User: The target is an AA1-like domain-containing protein: MHLPATTLITLTLAGQALSRAADMVCTAASATTLLWRVTGFEYRDQRVAMGASRLEYALANFTLQNSALAHKTTCTAVSTRSSPAFFAGDVAYECAVRPDAKGDVSRFAFDRASGLLTINQTWACDRDGSRFGGQGQVRLSLKCSEREQSSTLHSGTNYSDRSVVCGKVNVPVNITYLEGTI

The starting minibinder is: NNYPLNNQYDRFDFLEEGIRVAEEIFEKVGDNAELEAEAIEAFEALLAAYLELLKEVSRTGSSSASPKVTELIARIIEAYEILESILEELQ

Computed backbone of the complex, before any changes:
């Protein structure tokens, strides 16, 4: 395209339109350029026994960033189901709800064995009343360290502790489904 | 004291600290049978309170401060403070 001097004037008007288009950030980003990121994903598990007392648990924790939203979402889950795995991808956990983001819902499922993290989110763009819902997945490659300790105390009481710590990782999330109403 | 027990992540981070304190006690206690017995009792109380907390959070699907959650957190703090006191005596 040739850009004579009149096209430069047209570019000035396009600049003003771009400034006003910034007022549609949430809806436009949700519909066209949506990106989720998982940051600080961490998995921990621990198995502790002292005499007859036992505690076994795992924690998964991360922050979800949605490019259409100014807020980040904290997602934390705890499981005490050690067999076959603390996280087997069959439970959806709810993420934290911000008081000023009523109606936004974020959920995740995590499969420890495969590393598959599945995210479902619904949110609203308050300025124009649009609502969106999406699903995304990512397969995490976690680096883990394991520590194991056991001993018999002077009294004869047995102690054991086994722990695994994995993460932290930051990854984009592949969005597999998105819908919206405007 | 304000312990970091306001959310699930901080509660489990605090449990790891309690485990670390107990392990250090067991390394340092030697043949002091009285302090060892006190540490075992406090650590068992800590584990029992955490197990009940995990059950309550799982049952309700929420970690918000219910009366039961508040009571369990108080039991966790009490057990931890006993362990910390024992470790201080061993220093």
């Amino acid at each position: 395209m040739h850009l004579p001097a009149t096209t430069l004037i047209t570019l000035t008007l396009a600049g003003q339109a771009l400034s006003r288009a910034a007022d549609m950030v949430c809806t436009a980003a949700s519909a066209t350029t949506l990106l989720w990121r998982v940051t600080g994903f961490e998995y921990r598990d621990q198995r502790v026994a002292m005499g007859a007392s036992r505690l076994e648990y795992a924690l998964a924790n991360f922050t979800l960033q949605n490019s259409a939203l100014a807020h980040k979402t904290t997602c934390t889950a705890v499981s005490t189901r050690s067999s076959p795995a603390f996280f087997a991808g069959d439970v959806a956990y709810e993420c934290a709800v911000r008081p000023d983001a009523k109606g936004d819902v974020s959920r995740f499922a995590f499969d420890r064995a495969s590393g598959l993290l599945t995210i479902n989110q619904t949110w609203a763009c308050d300025r124009d009343g649009s609502r969106f819902g999406g699903q995304g997945q990512v397969r995490l490659s976690l680096k883990c360290s394991e520590r194991e300790q056991s001993s018999t105390l002077h009294s004869g009481t047995n102690y054991s502790d086994r722990s695994v710590v994995c993460g932290k990782v930051n990854v984009p999330v592949n969005i597999t489904y998105l819908e919206g109403t405007i | 004291n304000n312990y970091p027990l306001n959310n699930q992540y901080d509660r489990f981070d605090f449990l790891e600290e309690g485990i670390r304190v107990a392990e250090e006690i067991f390394e340092k206690v030697g043949d002091n049978a009285e302090l060892e017995a006190e540490a075992i009792e406090a650590f068992e109380a800590l584990l029992a309170a955490y197990l009940e907390l995990l059950k309550e959070v799982s049952r309700t699907g929420s970690s918000s401060a219910s009366p039961k959650v508040t009571e369990l957190i108080a039991r966790i703090i009490e057990a931890y403070e006993i362990l910390e006191s024992i470790l201080e005596e061993l220093q």

How does it sit on the target?

Reply: Two binder helices lie across the target's strands. On the first, Tyr9 hydrogen-bonds to target Glu42, Asp13 and Glu16 form salt bridges with target Arg44, and Phe12, Leu15, Ile19 and Phe26 supply nonpolar contacts. On the second, Ile40, Phe43, Leu47, Leu51 and Leu54 cover a strip that includes target Val48, Met50, Leu55 and Tyr57, while Glu36 meets a target loop.

All structures and outcomes here are computed predictions, not measurements. Each mutant is built on and compared with the template, the best design so far.

User: Is binding lost with E23W?

Reply: No, it's predicted to be preserved. Binder Glu23 hydrogen-bonds to target Tyr159 but sits near the like-charged Asp161. Tryptophan removes that charge, bonds to target Gln149 instead, and spreads onto Ser150 and Ser151. The gains and losses may cancel, and the template stays.

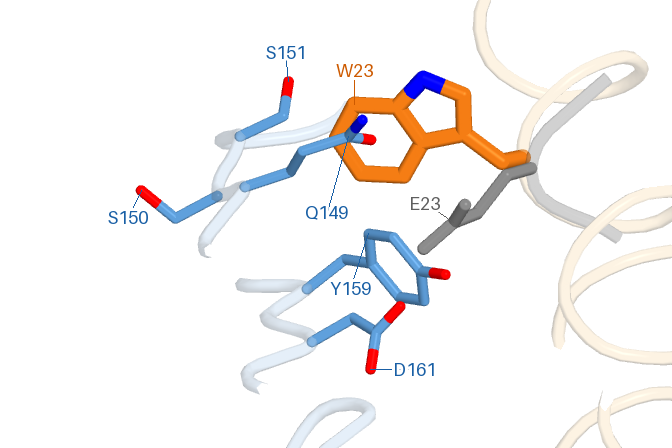
E23W, with the old side chain gray, the new one orange, and target residues including Gln149, Tyr159 and Asp161 blue. Throughout, dashed lines are the polar contacts of just the one model drawn; the discussion ignores those that don't recur across predictions.

User: What happens to binding when the binder carries L15I and L47W?

Reply: Predicted binding deteriorates sharply. Binder Leu15 rests on target Leu55 and Tyr57, whereas isoleucine only grazes Tyr57. Binder Leu47 sits against target Val48 and Leu55, and tryptophan extends to Ala49, Met50, Ser53 and Arg54 as well. Lost packing at 15 or excess bulk at 47 could be responsible.

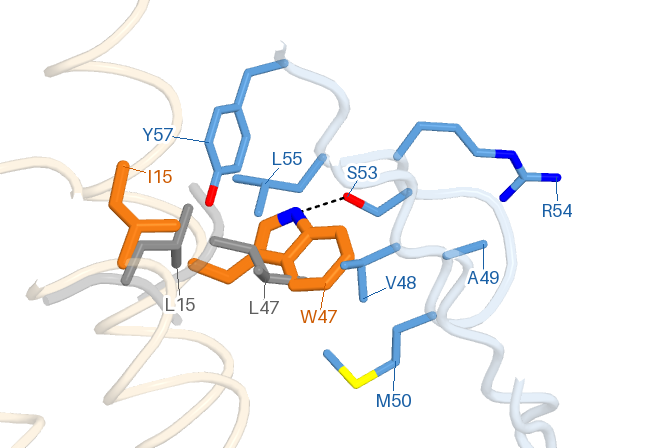
L47W and L15I beside target Val48, Met50, Leu55 and Tyr57.

User: Might the mutant with E44D and L47F be expected to bind more poorly?

Reply: Yes, much poorer binding is expected. Binder Glu44 lies against target Met50 and Ser53; the shorter aspartate trades that packing for a hydrogen bond to Ser53. Phenylalanine at 47 keeps leucine's partners and adds target Arg54. A ring may fit badly here, though neither mutation is tested alone.

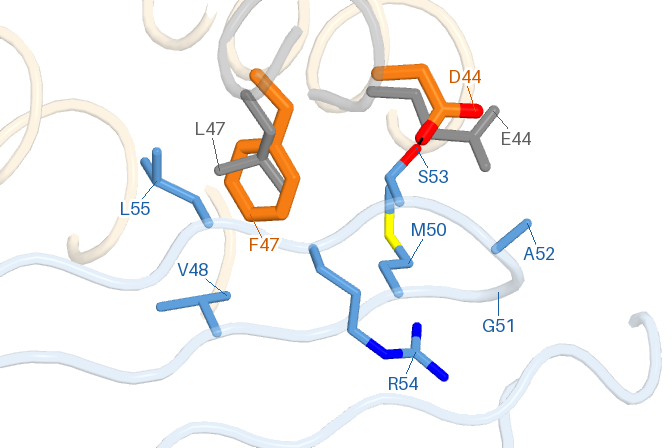
L47F and E44D near target Val48, Met50, Ser53 and Leu55.

User: Would F43Y with L47M be predicted to bind less well than the template?

Reply: Yes, weaker binding is predicted. Tyrosine at binder position 43 meets the same target Val48, Met50 and Tyr159 as phenylalanine, and methionine at 47 touches more of the target than leucine. The contacts don't explain the decline, though a hydroxyl in a greasy patch or a more flexible chain could carry a cost.

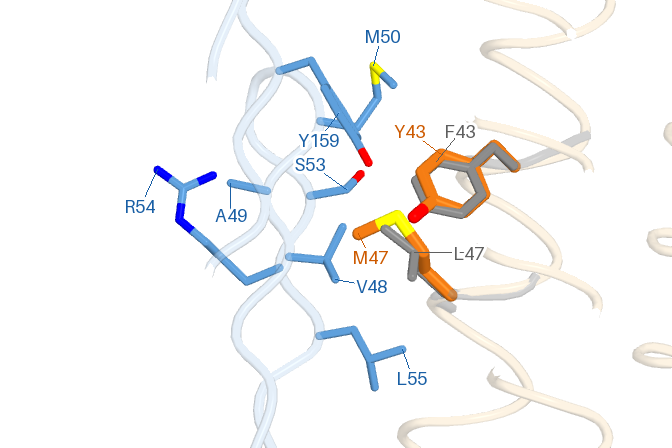
L47M and F43Y with target Val48, Met50, Leu55 and Tyr159.

User: Verdict on L15W with E23Q?

Reply: Detrimental, as modelled. Binder Trp15 gives up leucine's packing against target Leu55 and Tyr57 for a hydrogen bond to Gln46. Binder Gln23 keeps the bond to target Tyr159 and adds others to Gln149 and Asp161. The binder also shifts, and its Tyr9 loses target Glu42, so the new bonds apparently fail to offset the disruption.

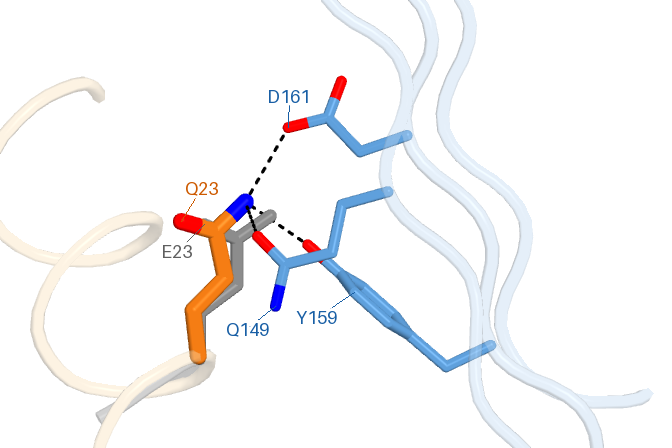
E23Q among target Gln149, Tyr159 and Asp161.

User: Is binding lost with E36H and F43V?

Reply: Yes, predicted binding declines steeply. In the template, binder Glu36 hydrogen-bonds to the target loop at His154 and Ser155, and binder Phe43 covers target Val48, Met50 and Tyr159. The mutant cannot be placed reliably, so its contacts are unknown. Either mutation may remove an anchor.

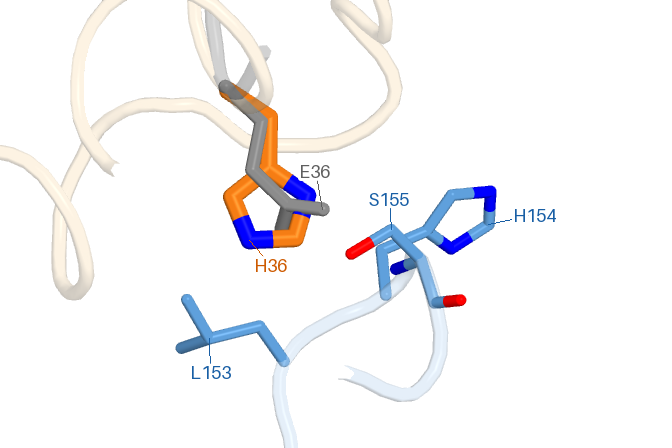
E36H, laid onto the template's pose, by target Leu153, His154 and Ser155.

User: What happens to binding with G30S and D31H?

Reply: It is predicted to stay level. Gly30 and Asp31, in a binder loop, only brush target His154. Serine does likewise, and histidine makes no lasting contact, so little seems to be at stake. Neither is carried forward.

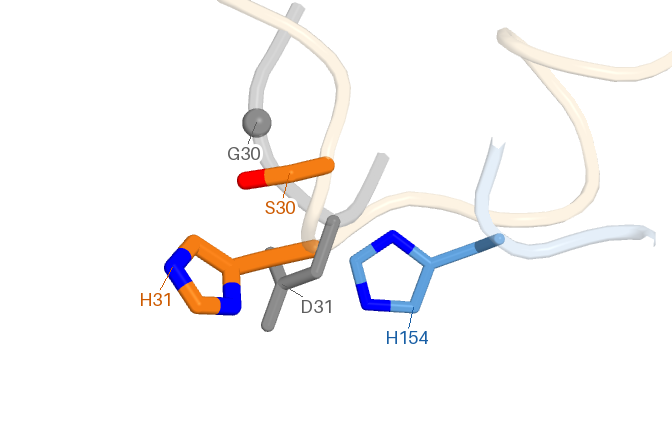
D31H and G30S near target His154.

User: Might I19S with E44H be expected to bind more poorly?

Reply: Yes, far poorer binding is expected. Binder Ile19 nestles against target Gln46 and Val48, while Ser19 instead hydrogen-bonds to target Tyr159 and Asp161. Binder His44 keeps target Met50 and bonds to its backbone, but leaves Ser53. Binder Glu23 also loses its bond to target Tyr159. Losing isoleucine's nonpolar bulk is a plausible cause, though histidine may contribute.

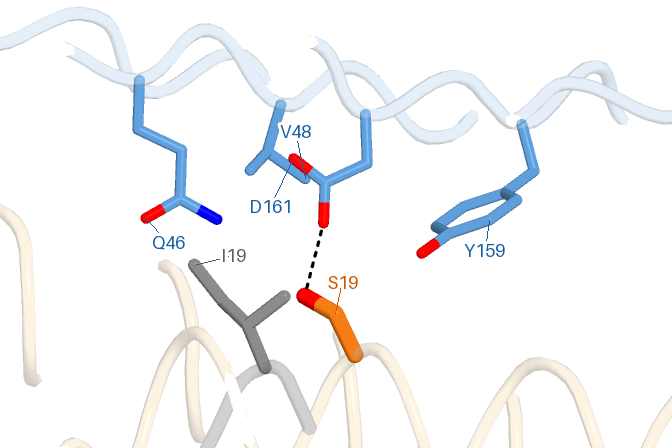
I19S with target Gln46, Val48, Tyr159 and Asp161.

User: Would L15F be expected to bind less well than the template?

Reply: No, comparable binding is expected. Phenylalanine holds on to target Leu55 but not Tyr57. The binder's Phe12 loses its packing, while its Tyr50 picks up target Tyr57. Contacts seem to be redistributed without net gain, and Leu15 stays.

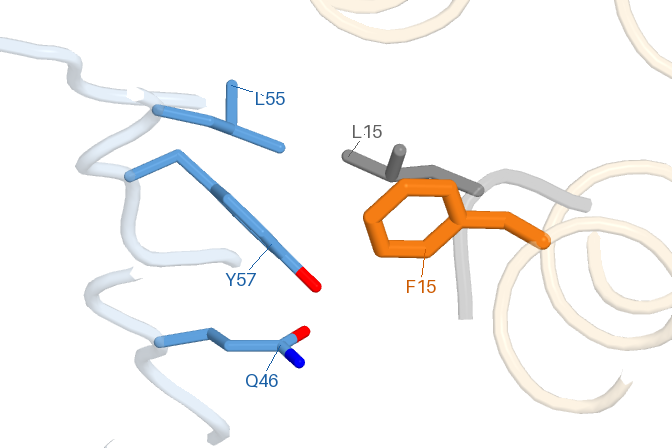
L15F beside target Gln46, Leu55 and Tyr57.

User: Verdict on Q8D?

Reply: Neutral, by prediction. Binder Gln8 only skims target Thr76 and Val78, and the shorter aspartate finds no consistent partner, which suggests a peripheral position. The template is still the starting design.

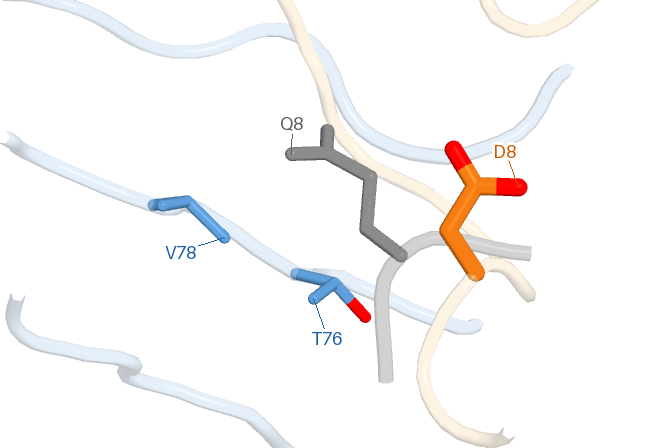
Q8D near target Thr76 and Val78.

User: Is binding lost with L54F?

Reply: No, a gain is predicted, and this mutant becomes the template. Like leucine, phenylalanine on the binder's second helix meets target Tyr57, Val78 and Thr80, but its broad ring may fill that patch more fully. Nearby, binder Leu51 gains target Thr80, and binder Phe12 exchanges target Val78 for Ala58.

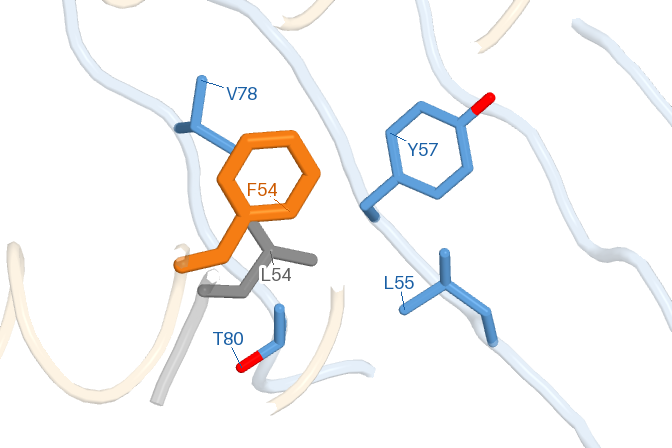
L54F with target Leu55, Tyr57, Val78 and Thr80.

User: What happens when the binder carries F12V and E16L?

Reply: Predicted binding improves, and both join L54F in the template. Binder Val12 keeps target Tyr57 and Leu59 while dropping phenylalanine's contacts with Arg44 and Ala58. Binder Leu16 packs against target Arg44 in place of glutamate's salt bridge. The binder's Asp13 loses its bridge too, and its Phe54 now reaches target Leu55. Valine may leave room for that ring, and leucine may suit arginine's hydrocarbon stem, but the credit cannot be divided.

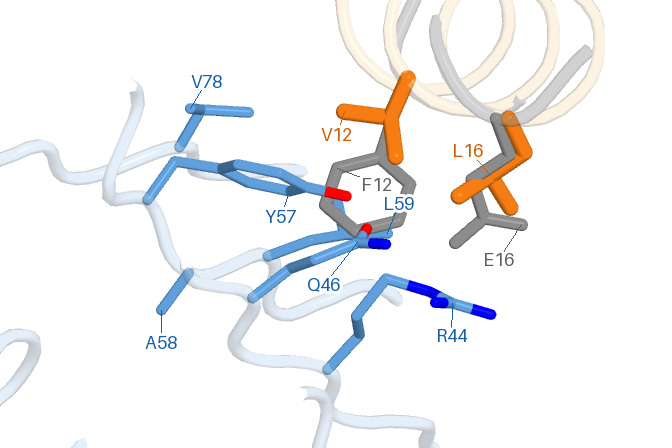
F12V and E16L by target Arg44, Tyr57 and Leu59.

User: Might E36Q with L47I be expected to bind more poorly?

Reply: No; similar binding is expected, and the template stands. Binder Gln36 loses glutamate's bond to the target His154 backbone but keeps those to Ser155. Binder Ile47 stays on target Leu55 and swaps Val48 for Ser53 and Arg54. Both preserve side-chain size, which may be why they are tolerated.

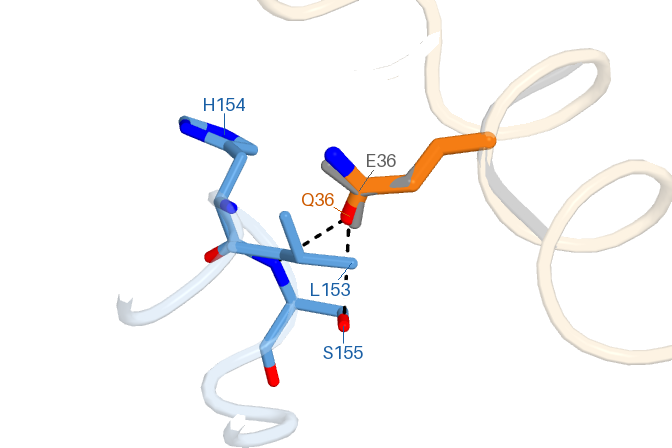
E36Q beside target Leu153, His154 and Ser155.

User: Would E23F with E44K be predicted to bind less well than the template?

Reply: No, the prediction is for comparable binding. Binder Phe23 cannot make glutamate's hydrogen bond to target Tyr159, but lies against it and Gln149, Ser160 and Asp161. Binder Lys44 touches target Met50 and Ser53 just as glutamate does, suggesting that the sign of the charge matters little there. Neither is kept.

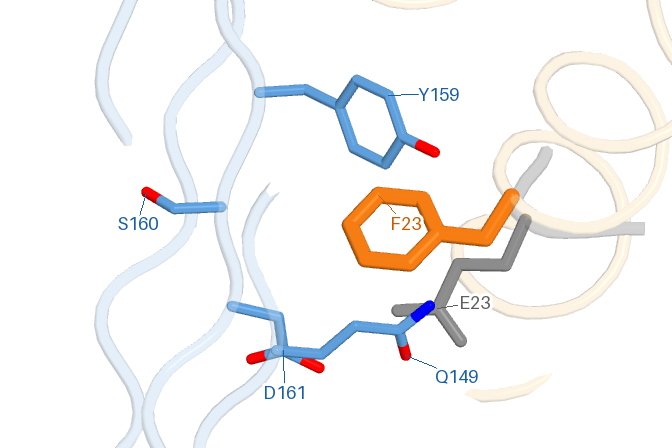
E23F among target Gln149, Tyr159, Ser160 and Asp161.

User: Verdict on E36S?

Reply: Strongly detrimental, as computed. Binder Glu36 packs against target Leu153 and His154 and hydrogen-bonds to the loop's backbone and Ser155. Serine, probably too short to reach, keeps none of this. The binder shifts, its Tyr9 leaving target Glu42 and its Glu23 pairing with target Arg44. Since this mutation comes alone, it points to position 36 as an anchor.

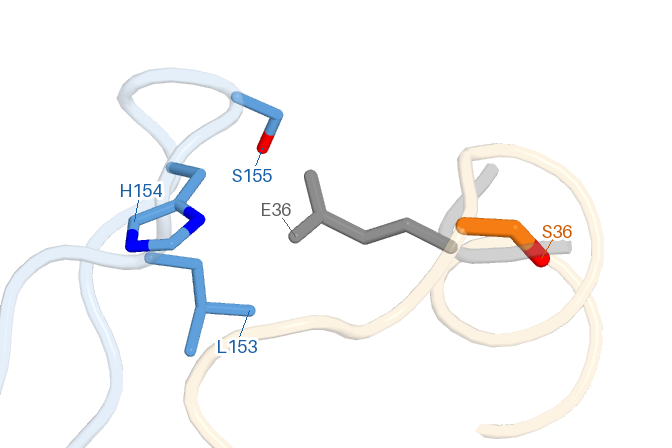
E36S with target Leu153, His154 and Ser155.

User: Is binding lost with E44S?

Reply: No, it's expected to hold. Serine hardly reaches target Met50 and Ser53, where binder Glu44 rests, so that packing appears dispensable. The template is unchanged.

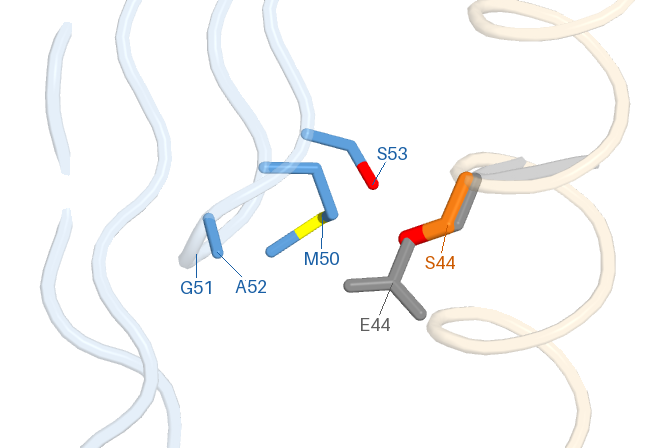
E44S near target Met50, Gly51, Ala52 and Ser53.

User: What happens to binding with Y9K?

Reply: It stays level in the prediction. Binder Tyr9 hydrogen-bonds to target Glu42 and leans on Leu59 and Asn61. Lysine keeps Asn61 and forms a salt bridge with Glu42, which may make up for the reduced packing. The template retains tyrosine.

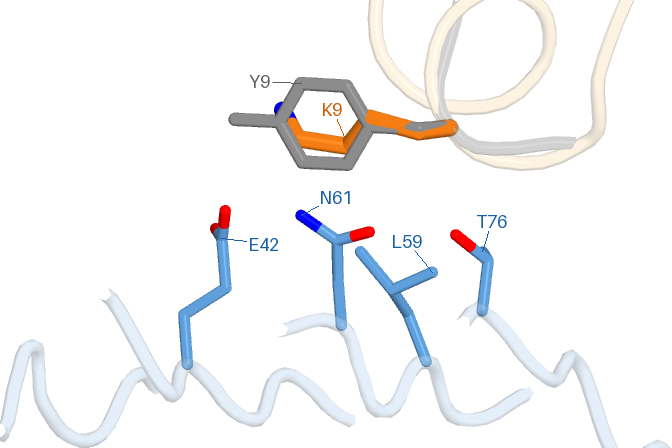
Y9K beside target Glu42, Leu59 and Asn61.

User: Which design ranks best overall?

Reply: The one carrying F12V, E16L and L54F, which has a confidently modelled interface and is predicted to bind far better than the start: NNYPLNNQYDRVDFLLEGIRVAEEIFEKVGDNAELEAEAIEAFEALLAAYLELFKEVSRTGSSSASPKVTELIARIIEAYEILESILEELQ

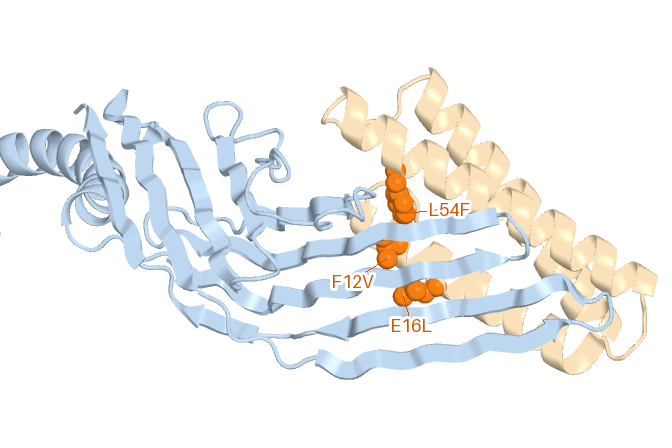
The final complex, with the target pale blue, the binder pale orange, and the side chains changed by F12V, E16L and L54F as orange spheres.

User: What does this target want from a binder?

Reply: The predictions favor a fitted nonpolar face with a polar anchor. Binder position 36 needs a long hydrogen-bonding side chain, glutamate or glutamine, to reach the target loop around Ser155. They favor phenylalanine at 54 over target Tyr57, Val78 and Thr80, and, as a pair, binder Val12 and Leu16 against target Tyr57, Leu59 and Arg44, even at the cost of salt bridges.

In between, binder Leu15, Phe26, Ile40, Phe43, Leu47 and Leu51 cover the strip around target Val48, Met50 and Leu55. Phenylalanine is tolerated at 15 and isoleucine at 47, and binder positions 8, 9, 23, 30, 31 and 44 each accept some change.

The clearest thing to avoid is shortening residue 36 to serine. Aromatics or methionine at 47, isoleucine or tryptophan at 15, serine at 19 and replacements for Phe43 also look risky, though each is seen only alongside another mutation. In these predictions, touching more of the target does not by itself make a better binder.